Designing a minibinder against Cmr5

The binder covered a mostly helical surface of Cmr5, a CRISPR type III-B/RAMP module-associated protein from the TACK group of archaea. This surface combined hydrophobic side chains with charged ones and exposed backbone near the end of the chain.

Target sequence: MQERALSSPEERAINDFRLVYRLFQEIAKVSDRKDFGKSFRARAREMPSLLYEVGVIPALSFMYAKTDDADKQVYRIFVDFVRNIQITPEDSKKLNSTEGGYAAYLYLTLLEIKRLMPEKNMDPSTPISCIDALIGFGRVPVILPSLLMPYLLEIKRLAEAVFPSE

Starting binder, 78 residues: MEAFLSLLSELVSRSGDPDELELSSEEIAELAEALREADPKDEKFSKLKSAFFRAYERGNEEGAQFFIRVAAKQYLKR

The predicted pose of the binder on its target:
Amino acid sequence: MQERALSSPEERAINDFRLVYRLFQEIAKVSDRKDFGKSFRARAREMPSLLYEVGVIPALSFMYAKTDDADKQVYRIFVDFVRNIQITPEDSKKLNSTEGGYAAYLYLTLLEIKRLMPEKNMDPSTPISCIDALIGFGRVPVILPSLLMPYLLEIKRLAEAVFPSE
Amino acid sequence: MEAFLSLLSELVSRSGDPDELELSSEEIAELAEALREADPKDEKFSKLKSAFFRAYERGNEEGAQFFIRVAAKQYLKR
Repeated sequence: MQERALSSPEERAINDFRLVYRLFQEIAKVSDRKDFGKSFRARAREMPSLLYEVGVIPALSFMYAKTDDADKQVYRIFVDFVRNIQITPEDSKKLNSTEGGYAAYLYLTLLEIKRLMPEKNMDPSTPISCIDALIGFGRVPVILPSLLMPYLLEIKRLAEAVFPSE
Repeated sequence: MEAFLSLLSELVSRSGDPDELELSSEEIAELAEALREADPKDEKFSKLKSAFFRAYERGNEEGAQFFIRVAAKQYLKR
């Protein structure tokens, strides 16, 4: 029995989306910042097409460039929250909602890539090492964007159902 | 729509906080019946209804309950 047989991409998307929702609700509680869901929704609508147009590695690199500022605090704060480390008001003041939307979306995309390619043992908490591992494959499987789509399209539908538009 | 929101309001009043709402399988089924007949005038509510039923019909009670909590936060006034 394989792990993929235990859940569908849609069920995995629901479970991961709940985590992103919790993060953004916690940010709103500690900082009164409420625009992270809107930013994530925008990414969830944009990125599936980008993945098909430019391929997985360029799309991930673009998302990483959008989430990795000089301090790398946006992505780290999100990873800490996933690990049950509380977000402080001071941390939340450093967050940019555009970067936070990209950070959350990048993390979810890497989670699903890890599930689809378990033999590579990627760690979504370190996104540059994941991108390096994919580059090191020589050729990323041509079908990887297609394998990601059921998951990413469910994330899009959930974001549209739950988060406000621009 | 009114029947769904009325039932949801009653259930939330017992916990006081929509984020901490915990529902039995029977209560979720009751909300599902009311929600099937709800005629949303709001495209966002229509999408939320669809997301709820995708979880509910697959037996994902945690997912179904999550969408009920979202509905409570967004559509009940306090």

All structures and outcomes here were computed, and none was tested in the laboratory. Binder helix 3 mainly faced the target stretch from E154 to V162, while helix 4 lay against target I14, F17, R18 and Y21 and also reached L158 and V162. Each variant was made from the best design so far, called the baseline, and compared with it. Substitutions always refer to the binder.

R54N was predicted to weaken binding. In helix 3, arginine had formed a salt bridge with target E154, despite lying near the positive R157. The shorter, neutral asparagine only grazed target E10, I14 and E154, so losing the bridge probably outweighed any relief from repulsion.

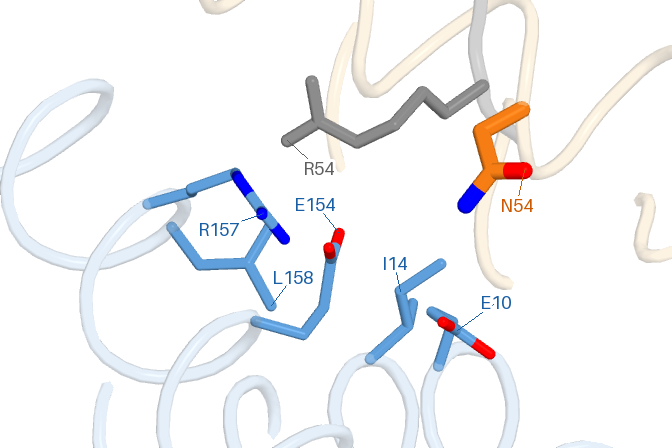
R54N is shown with the old side chain in gray, the new one in orange, and target residues including E10, E154 and R157 in blue. Only one of the repeated predictions is pictured each time, with dashes for its possible hydrogen bonds; some don't hold up in repeat predictions, and the text doesn't count them.

With A51V, predicted affinity rose. Alanine in helix 3 had hardly reached target L158 and A161, whereas valine rested against both and against R157. Its extra methyl groups probably filled a gap, and V51 joined the baseline.

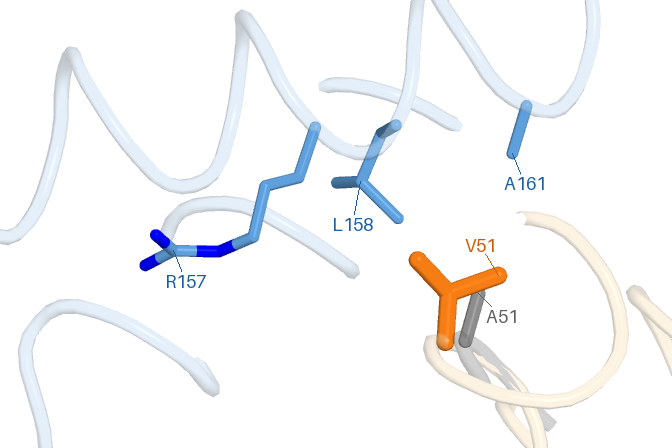
A51V is shown with target R157, L158 and A161.

K44Y+E62Q came out far behind in the prediction. Binder K44 had hydrogen-bonded to the backbone of target V162 and F163, and binder E62 had paired with target R18. Glutamine cannot keep a salt bridge, but the variant had no reliable pose, and neither substitution could be singled out.

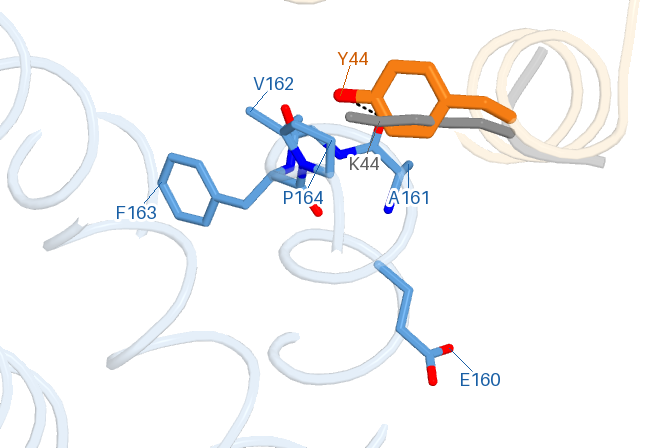
K44Y is shown beside target residues E160 to P164.

K44G+F66D+F67G was predicted to destabilize the complex severely. In helix 4, F66 had lain against target F17, R18 and Y21, and F67 against I14 and L158. Removing both rings along with the lysine plausibly stripped away much of the interface, and no dependable arrangement emerged.

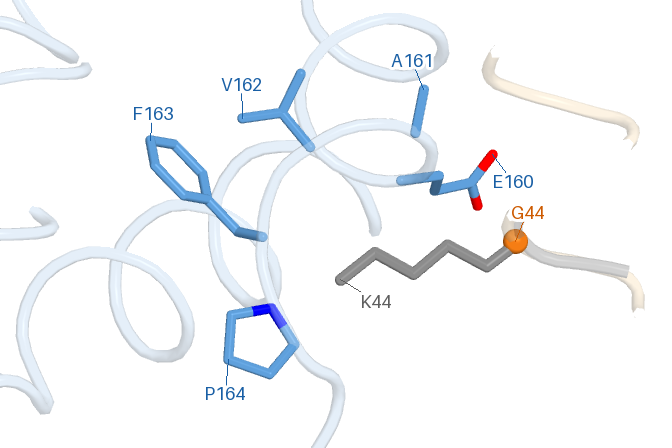
K44G, laid onto the earlier pose, is shown with target E160 to P164.

F66Y alone was predicted to be very harmful, leaving the binder's placement uncertain. Tyrosine adds only a hydroxyl to the ring that had nestled among target F17, R18 and Y21. That group may have lacked room or a hydrogen-bonding partner.

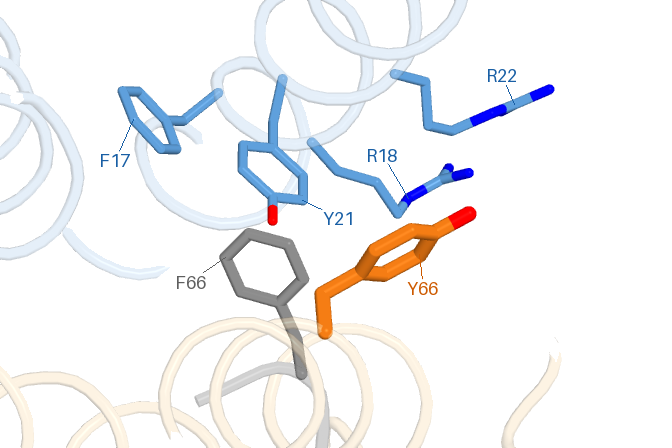
F66Y is shown with target F17, R18, Y21 and R22.

For K47M+A55V+F67W, predicted affinity fell sharply. Methionine could not keep the salt bridge from binder K47 to target E160, while valine and tryptophan both added bulk near target I14. Lost charge pairing and crowding were both possible causes, but there was no trustworthy pose to examine.

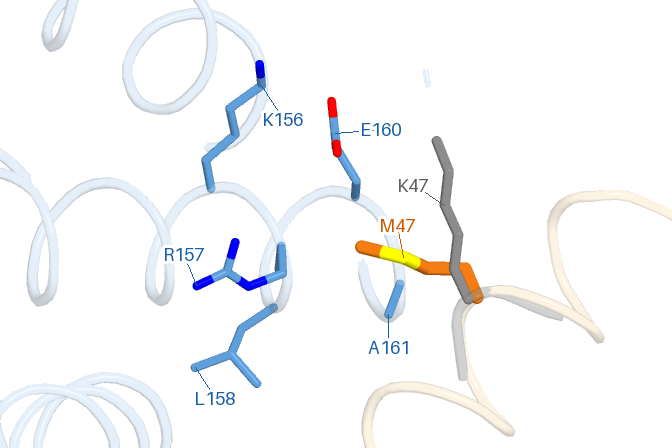
K47M, laid onto the earlier pose, is shown with target R157, E160 and A161.

N60L left predicted binding about the same. The asparagine, in a binder loop, had brushed target E11, I14 and N15, and leucine settled against E11. This new contact apparently added little, and the baseline stayed as it was.

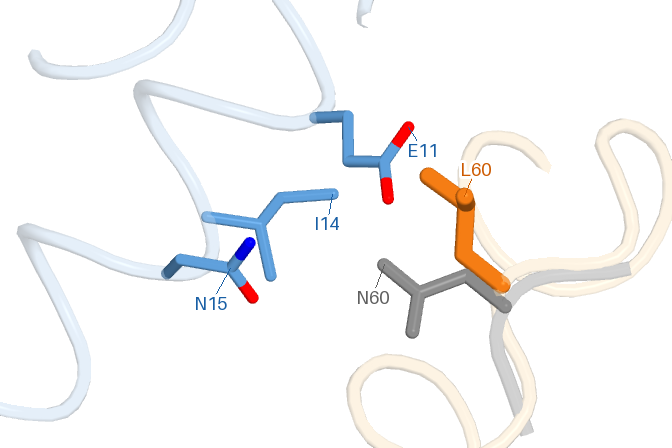
N60L is shown with target E11, I14 and N15.

F66E was predicted to weaken binding greatly and gave no credible pose. Although target R18 offered a positive charge nearby, glutamate was probably a poor replacement for a ring lying against target F17 and Y21, since burying a carboxylate is costly.

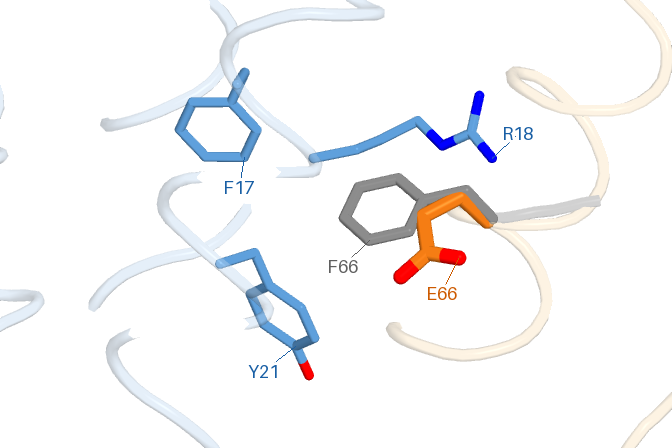
F66E, laid onto the earlier pose, is shown with target F17, R18 and Y21.

K44F+K47H+F66M also fell far behind in the prediction. Phenylalanine lacked the group that binder K44 had offered to the target backbone, histidine was unlikely to keep the bridge to target E160, and methionine replaced the ring beside target F17. With the pose unresolved, their separate effects were unknown.

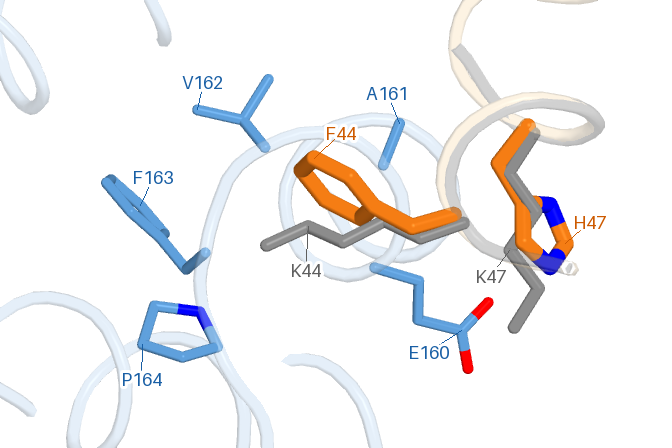
K44F and K47H, laid onto the earlier pose, are shown with target E160 to P164.

E62P+F66M was predicted to be harmless but no real gain, and was not kept. Proline traded the salt bridge with target R18 for simple contact, while methionine preserved the contacts with target F17, R18 and Y21. Elsewhere, binder N60 gained a hydrogen bond to target N15, and binder K44 lost its bond to V162. Position 66 thus seemed to accept a nonaromatic hydrophobic side chain, at least alongside P62, which cast suspicion on the lysine substitutions in the previous variant.

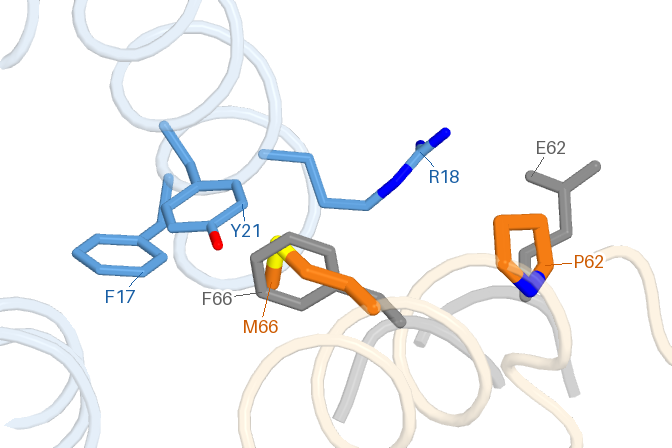
F66M and E62P are shown with target F17, R18 and Y21.

K44Q+N60L was predicted to strengthen binding and became the baseline. Glutamine hydrogen-bonded to the backbone of target A161 and F163, where lysine had used V162 and F163, and leucine again met target E11. Since N60L alone had changed little, K44Q was the likelier source of the gain. A neutral amide may suit this spot because it can bond to backbone without bringing positive charge near target R41.

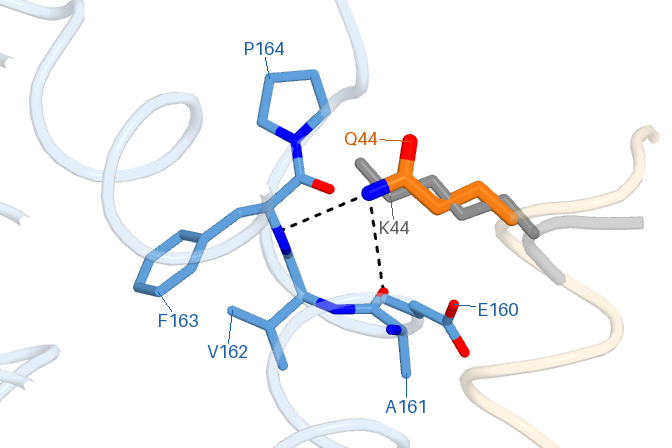
K44Q is shown with target E160 to P164.

K47Y+L48E+Q74K was predicted to be strongly destabilizing, and the binder found no convincing position. It replaced the lysine lying against target E160 and A161, put an acid where leucine had skimmed A161 and V162, and removed the amide bonded to the V162 backbone. Any of these could have mattered.

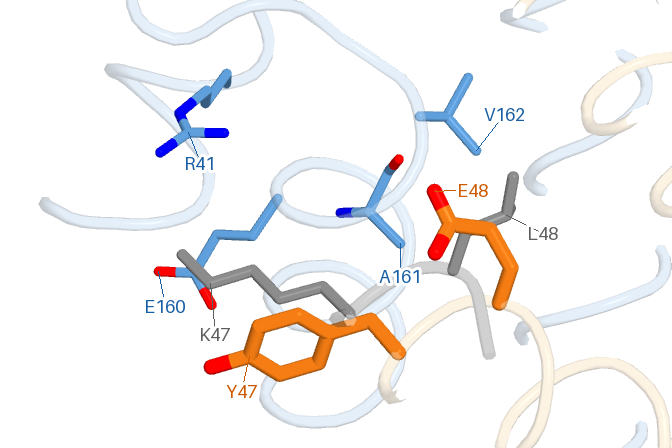
K47Y and L48E are shown with target R41, E160, A161 and V162.

L48F+K73N+Q74N came out ahead in the prediction and was carried forward. In helix 4, N73 hydrogen-bonded to target Y21, which lysine had only grazed, and N74 kept the bond to the V162 backbone. F48, like the leucine before it, made little contact. Binder K47 regained its bridge to target E160, while binder Q44 lost its bond to A161. The new polar contacts may have helped, but no substitution was tested alone.

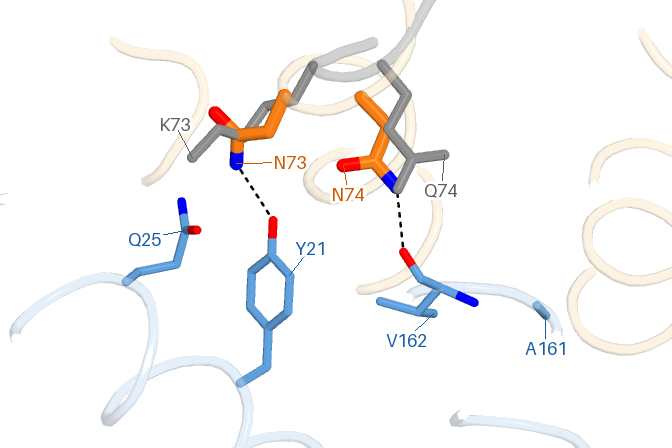
Q74N and K73N are shown with target Y21, Q25, A161 and V162.

A55I lowered predicted affinity. Isoleucine pressed against target I14, which alanine had scarcely reached, and binder F67 picked up target V162. However, binder Q44 lost its contacts with target E160 and A161, and binder V51 lost L158. The added bulk may have nudged helix 3 out of place.

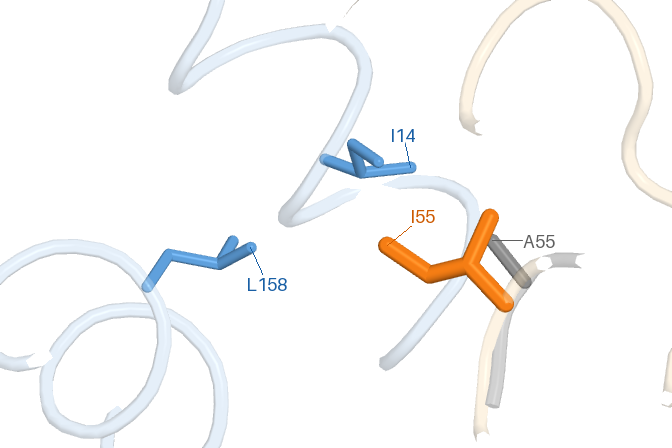
A55I is shown with target I14 and L158.

F67L was predicted to be helpful and entered the baseline. Leucine kept the contact with target I14 but gave up L158. Meanwhile, binder D19 gained a hydrogen bond to target Q25, binder Q44 bonded to A161 again, and binder R54 added a salt bridge to E10. The smaller side chain perhaps let the whole binder settle better.

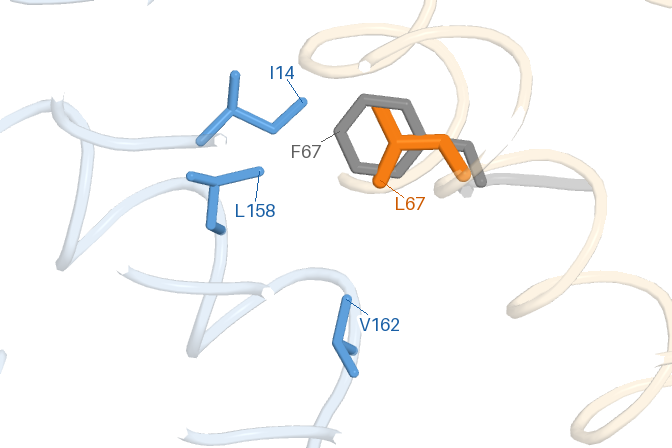
F67L is shown with target I14, L158 and V162.

F48K+R54I was predicted to weaken binding substantially. K48 gained a hydrogen bond to the backbone of target A161, but I54 merely touched target E10 and E154, where arginine had formed salt bridges. Binder D19 and Q44 also lost their bonds to target Q25 and F163, respectively. The missing arginine was a plausible cause, given the R54N result, though K48 may have contributed.

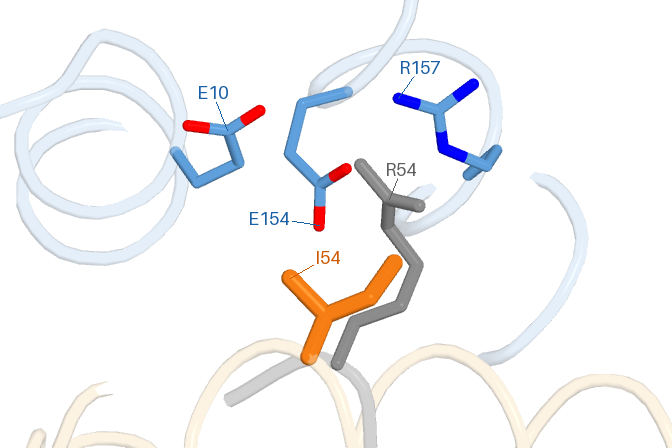
R54I is shown with target E10, E154 and R157.

R58Q made little difference to predicted affinity and was not adopted. At this helix 3 position, a salt bridge with target E10 gave way to a hydrogen bond with target S8. The exchange may have been roughly even because binder R54 could also pair with E10.

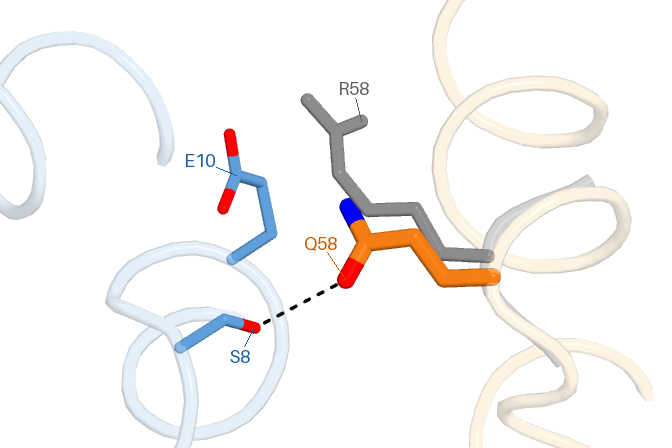
R58Q is shown with target S8 and E10.

The best design overall carried K44Q+L48F+A51V+N60L+F67L+K73N+Q74N. It came out far ahead of the starting binder in the prediction, with a confidently modelled interface.

Final binder: MEAFLSLLSELVSRSGDPDELELSSEEIAELAEALREADPKDEQFSKFKSVFFRAYERGLEEGAQFLIRVAANNYLKR

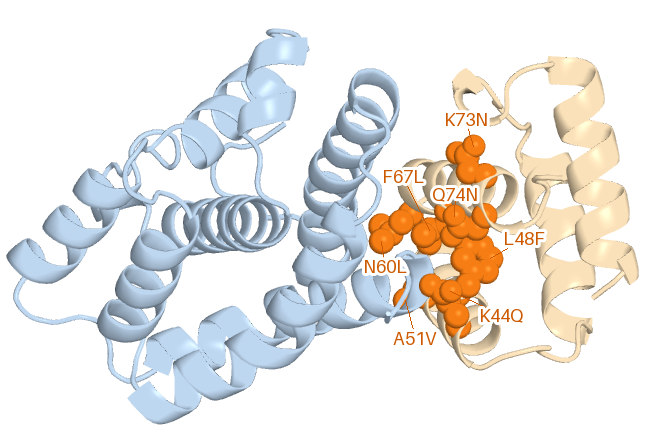
The final complex is shown with the target in pale blue, the binder in pale orange, and side chains that differ from the start as orange spheres.

Against this target, the predictions favored a closely fitted hydrophobic center. Binder position 66, facing target F17, R18 and Y21, suited phenylalanine and tolerated methionine alongside P62, whereas tyrosine and glutamate were strongly disfavored. Valine at 51 fitted against target R157, L158 and A161, and leucine at 67 against I14. More bulk was not always better: position 55 preferred alanine to isoleucine, and 67 preferred leucine to phenylalanine.

Around that center, the predictions favored arginine at binder position 54, pairing with target E10 and E154, and amides at 44, 73 and 74, reaching target Y21 and the backbone from A161 to F163. The evidence for those amides came from combined substitutions, as did the case for keeping binder K47 beside target E160 and avoiding aromatic residues at 44. The salt bridges from binder positions 58 and 62 appeared more replaceable than those from 54.